Researcher: The target is the bacterial UPF0102 protein KBC76_10005: MCPRSSREKGSIGEEIARKYLTEIGFTILDANFHARAGEIDIVAREGEELVFVEVKTAMGTTFGNPAYWVPHWKQRRIILASLTYAHRKGLAQAPMRFDVITVDPERKVFHVRDAFRA

The starting nanobody, numbered sequentially along its chain: QVQLQESGGGLVQAGGSLRLSCAASERLDDNWTVGWFRQGPGKEREFAAAIALKGGPTYYADSVKGRFTISRDNDKNTVYLQMNSLKPDDTAVYYCAAEQTKYPVISRRDSDYDYWGQGTQVTVSS

Modeller: All structures and binding changes here are computed predictions, not experimental observations.

Researcher: Ser107, in the binder's CDR3, rests against the target's Arg113. What does S107D do?

Modeller: The predicted effect is strongly negative. Asp107 forms a salt bridge with Arg113, but the binder shifts and its Arg108 loses a backbone hydrogen bond to that same arginine. The new charge pair apparently cannot make up for the disturbed backbone pairing.

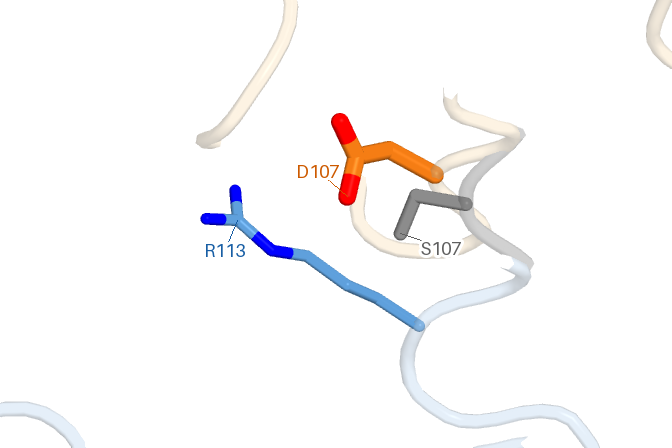
S107D beside target Arg113, with the old side chain gray, the new one orange and target residues blue. Here and below, any dashes link polar atoms that lie close in one sampled model; only those that persist from model to model count as bonds in the text.

Researcher: What about Y59H with P104E? Tyr59, in CDR2, touches the target's Tyr68 and Val112 and hydrogen-bonds to its Ala115 backbone. Pro104, in CDR3, pairs backbone to backbone with target His111.

Modeller: This mutant has a large negative predicted effect, and no reliable binding arrangement emerges. Both replacements are more polar, which may suit this surface poorly, but their effects cannot be separated.

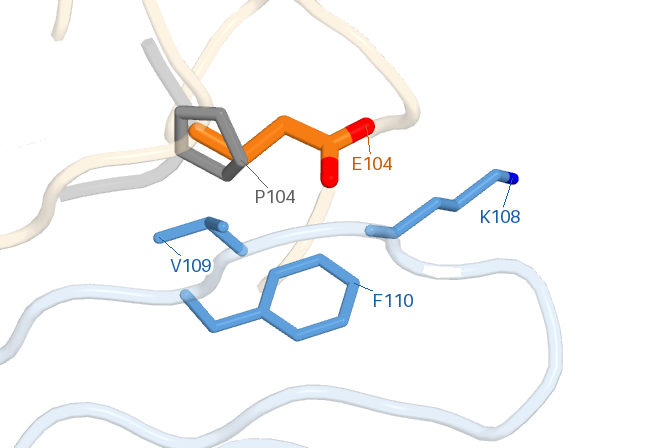
P104E with target Lys108, Val109 and Phe110.

Researcher: Take R108Y and R109K. The binder's Arg108 lies along target residues Arg113 to Ala115, near Arg117. Its Arg109 makes a salt bridge with target Glu49, close to Arg97 and Arg113.

Modeller: Strongly negative, by prediction, with no dependable placement of the binder. Lysine keeps the charge at 109, so arginine's shape may matter there, or tyrosine may fit badly at 108.

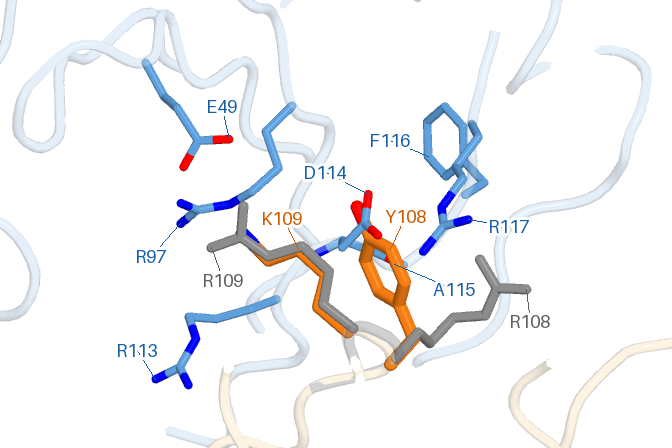
R108Y and R109K overlaid on the earlier pose, with target Glu49, Arg97 and Arg113 through Arg117.

Researcher: Suppose Y59L accompanies S107D, replacing the binder's ring against target Tyr68 and Val112 and its serine against Arg113.

Modeller: The predicted effect is negative and large, and the docking is uncertain. S107D does that badly alone, so we learn little about leucine.

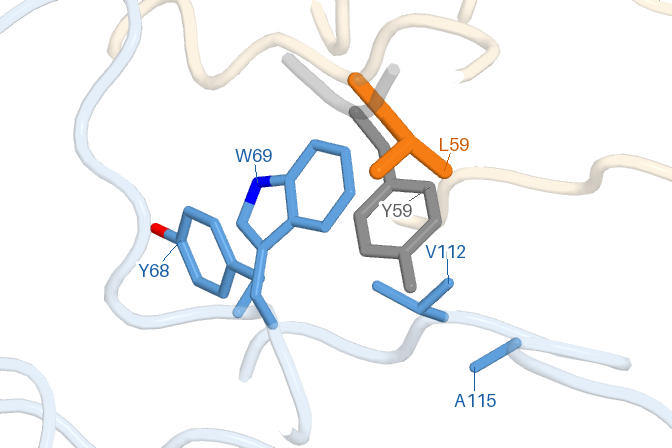
Y59L with target Tyr68, Trp69, Val112 and Ala115.

Researcher: How about Y59I with V105L? Besides that same tyrosine, it changes the CDR3 valine lying against the target's His111 and Arg113.

Modeller: Here the prediction is sharply negative, without a trustworthy pose. Both side chains stay hydrophobic, so shape could be the problem, though I cannot say at which position.

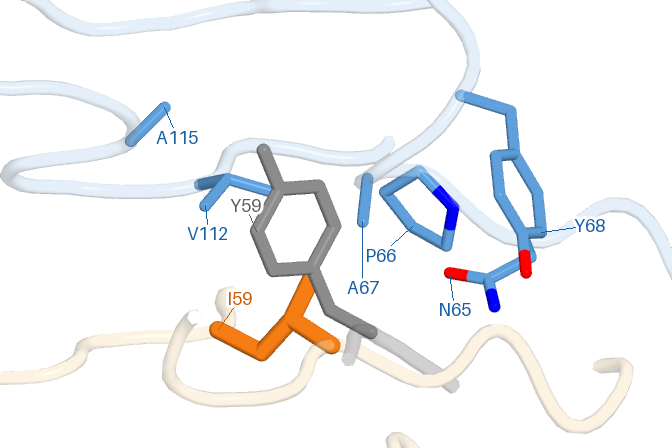
Y59I with target Asn65, Pro66, Ala67, Tyr68, Val112 and Ala115.

Researcher: And A52K with Y59L? Ala52, in CDR2, has no stable contact with the target, while Tyr59 touches its Tyr68, Val112 and Ala115.

Modeller: The pair has a strongly negative predicted effect, and the binder's position is unresolved. A long, charged lysine might crowd CDR2, or leucine might be unsuitable. No contacts are available to decide.

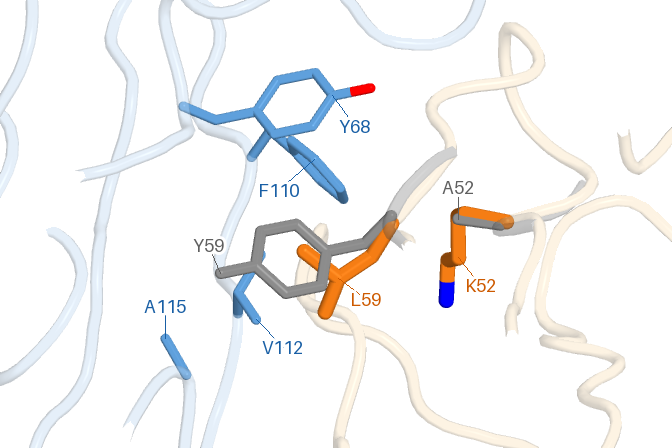
Y59L and A52K overlaid on the earlier pose, with target Tyr68, Phe110, Val112 and Ala115.

Researcher: What does Y59V do alone, replacing the tyrosine that meets those same three target residues?

Modeller: Its predicted effect is positive, and this mutant becomes the working design. Val59 gives up the hydrogen bond to Ala115, but keeps the target's Tyr68 and Val112 and also touches Phe110. The binder's Tyr60 gains a backbone hydrogen bond to Tyr68. A compact side chain probably lets CDR2 settle closer. The leucine, isoleucine and histidine versions all carry second mutations, so valine is not necessarily unique.

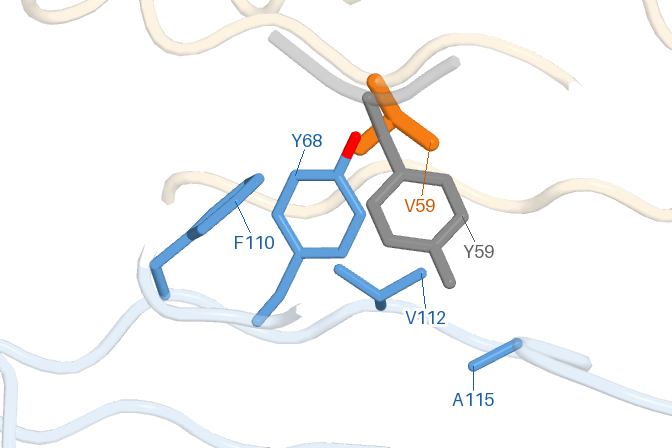
Y59V with target Tyr68, Phe110, Val112 and Ala115.

Researcher: On that working design, consider I106F and S107E. Ile106 touches target Phe110 and makes backbone hydrogen bonds with His111 and Arg113. Ser107 leans on Arg113.

Modeller: A large negative effect is predicted. The binder moves, so that Phe106 meets the target's Thr57 and Met59, and Glu107 pairs with its Lys56 and Lys74. The CDR2 contacts with Tyr68 and Phe110 disappear. The larger side chains may not fit the original strand pairing.

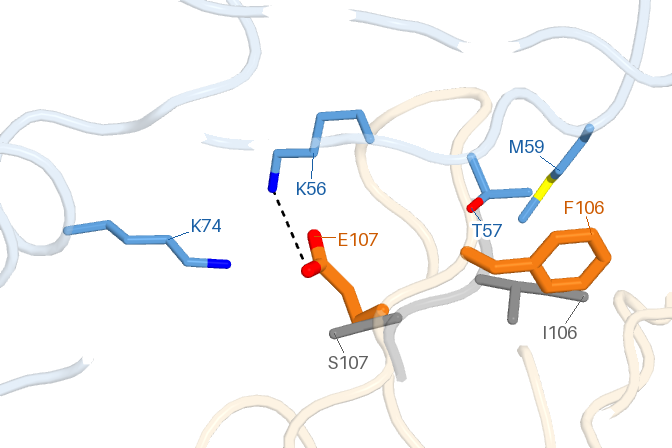
I106F and S107E with target Lys56, Thr57, Met59 and Lys74, the old binder overlaid on the new pose.

Researcher: Neither Gln100 nor Ser111, both in CDR3, touches the target consistently. What happens with Q100K and S111R?

Modeller: Together they have a positive predicted effect, and both enter the working design. Arg111 forms a salt bridge with target Glu49, while Lys100 finds no lasting partner and the binder's Arg108 loses a contact with Val112. The salt bridge is the likeliest explanation, although neither mutation appears alone.

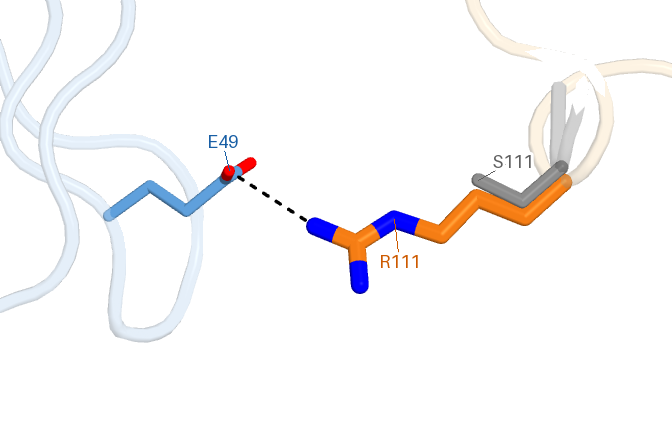
S111R with target Glu49.

Researcher: What of P104L with S107N? The proline pairs with the backbone of target His111, and the serine sits against Arg113.

Modeller: The predicted effect is heavily negative. Leu104 keeps the backbone bond and reaches target Phe110, and Asn107 hydrogen-bonds to Arg113, while the binder's Val59 loses touch with Phe110. Those contacts hardly explain so large a drop, though the other replacements of Ser107 make asparagine a suspect.

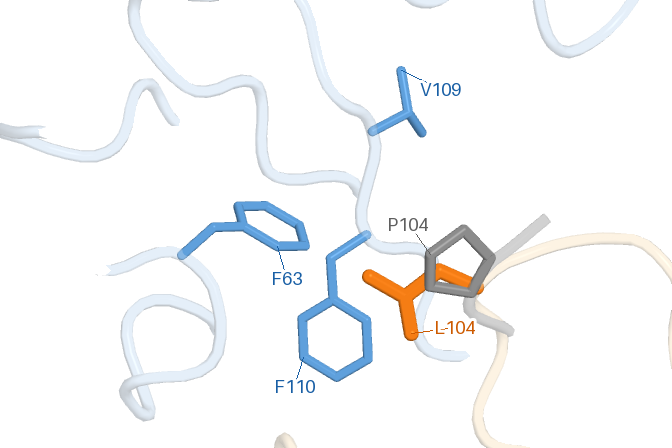
P104L with target Phe63, Val109 and Phe110.

Researcher: R111P and D112Y alter two binder residues in salt bridges, Arg111 with target Glu49 and Asp112 with target Arg113. How do they fare?

Modeller: They come out negative in the prediction. Pro111 makes no stable contact. Tyr112 lies against Arg113 and hydrogen-bonds to the target's Glu49 and Arg97. Arg113 also gains a salt bridge from the binder's Glu99 and a hydrogen bond from Ser107, but these seemingly do not repay the two lost charge pairs.

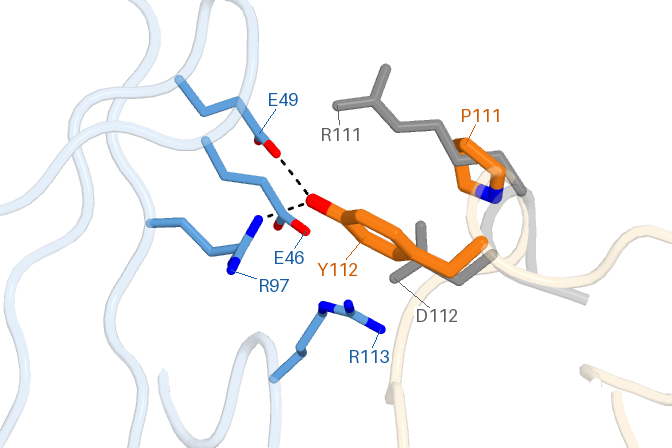
D112Y and R111P with target Glu46, Glu49, Arg97 and Arg113.

Researcher: What if P104L comes with E99V? In the working design, Glu99 has no regular target partner, and Pro104 has its backbone bond to target His111.

Modeller: The predicted effect is positive, so the working design takes both. Leu104 again keeps that bond and adds hydrophobic contact with target Phe110, which may help. Val99 stays clear of the target, but could act through the loop's shape or charge. This result also points toward S107N as the trouble in the earlier P104L mutant.

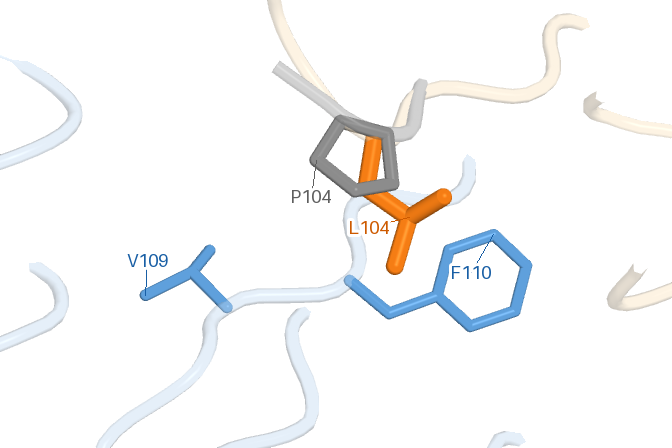
P104L with target Val109 and Phe110.

Researcher: Tyr103, in CDR3, lies against Tyr20 and Ile24 on a target helix. What about Y103D, with S107Q at the serine touching Arg113?

Modeller: That gives a large negative predicted effect. Asp103 still touches Tyr20 but not Ile24. Gln107 stays against Arg113, which loses both its backbone bond with the binder's Arg108 and its salt bridge with Asp112. A carboxylate probably covers the hydrophobic patch poorly, and glutamine may disturb the strand pairing. Either could dominate.

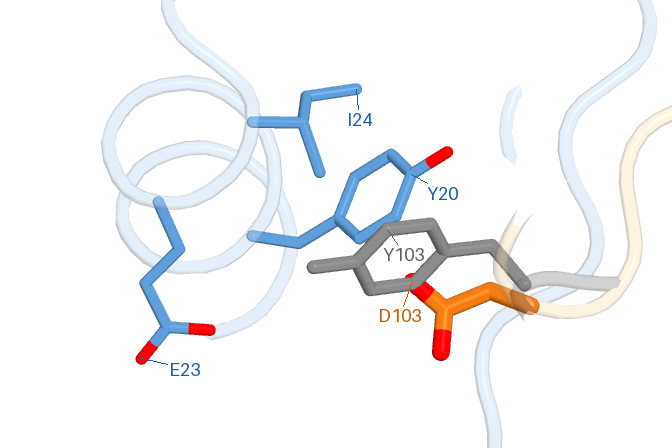
Y103D with target Tyr20, Glu23 and Ile24.

Researcher: The binder's Pro57, in CDR2, and Leu104 both touch target Phe110, and Leu104 also bonds to the His111 backbone. What do P57M and L104A do?

Modeller: The predicted effect is about neutral, and the working design stays as it is. Met57 and Ala104 both touch Phe110, and the backbone bond survives. Unless the mutations offset each other, leucine's bulk is not essential, which cautions against crediting it with the earlier gain.

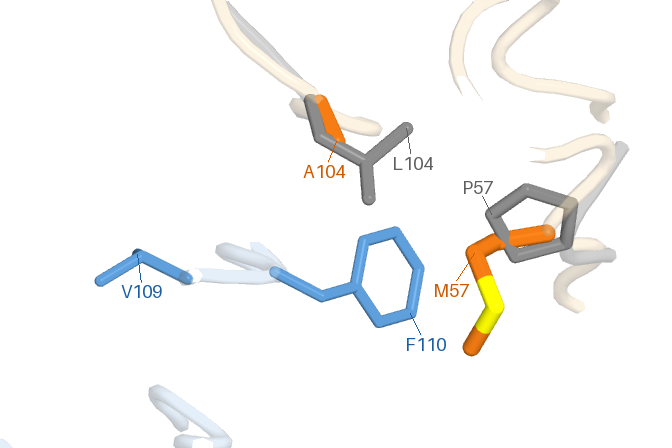
L104A and P57M with target Val109 and Phe110.

Researcher: And D112H alone, at the binder aspartate that forms a salt bridge with target Arg113?

Modeller: For this mutant the predicted effect is negative. His112 touches Arg113 and hydrogen-bonds to it, but the salt bridge is gone. The binder's Arg109 gains one with target Asp114, yet now lies near Arg117 instead of Arg113, and Arg111 approaches target Arg97. Among so many arginines, a negative charge at 112 seems valuable, which fits the tyrosine mutant too.

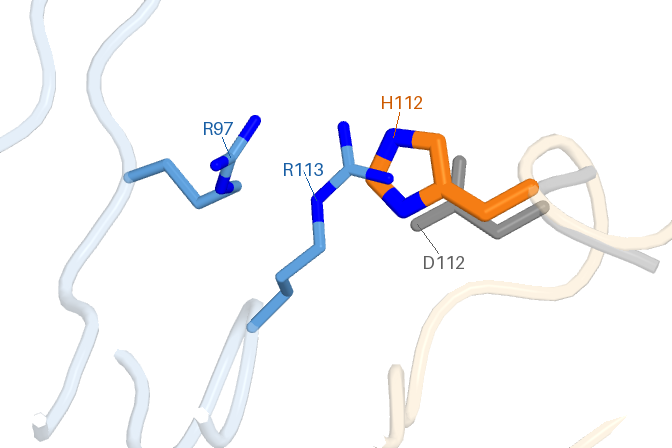
D112H with target Arg97 and Arg113.

Researcher: Which design is best overall?

Modeller: The one carrying Y59V, E99V, Q100K, P104L and S111R. Its predicted binding is far better than the start's, with a confidently modelled interface: QVQLQESGGGLVQAGGSLRLSCAASERLDDNWTVGWFRQGPGKEREFAAAIALKGGPTVYADSVKGRFTISRDNDKNTVYLQMNSLKPDDTAVYYCAAVKTKYLVISRRDRDYDYWGQGTQVTVSS

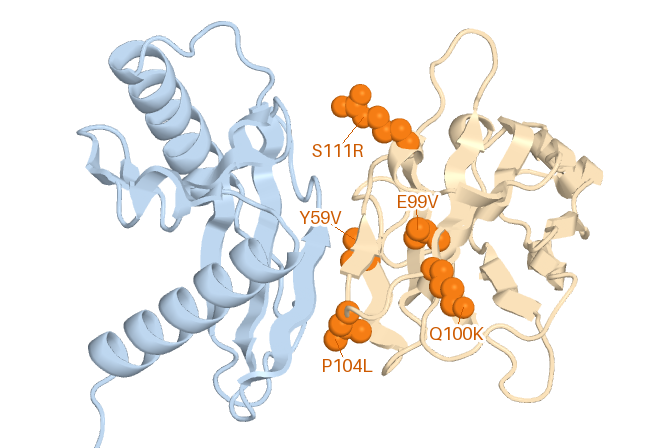
The whole final complex, with the target pale blue, the binder pale orange and side chains that differ from the start as orange spheres.

Researcher: So what does this target want from a binder?

Modeller: The predictions favor a CDR3 that pairs with the target's strand, through backbone bonds from binder positions 104, 106 and 108 to His111 and Arg113. Around it they favor hydrophobic contacts: a compact valine at 59 against the target's Tyr68 and Val112, nonpolar residues at 57, 104 and 106 against Phe110, and Tyr103 over Tyr20 and Ile24. Positions 57 and 104 appear tolerant of different sizes. For charge, they favor arginines at 109 and 111 facing target Glu49, and aspartate at 112 facing Arg113.

They argue against removing that aspartate, and against replacing Ser107 with a larger acid or amide, though only S107D is seen alone. Acids at 103 or 104 and aromatic rings at 106 or 108 are suspect, on the evidence of paired mutations only. Above all, a new salt bridge is not expected to help if it costs the backbone pairing.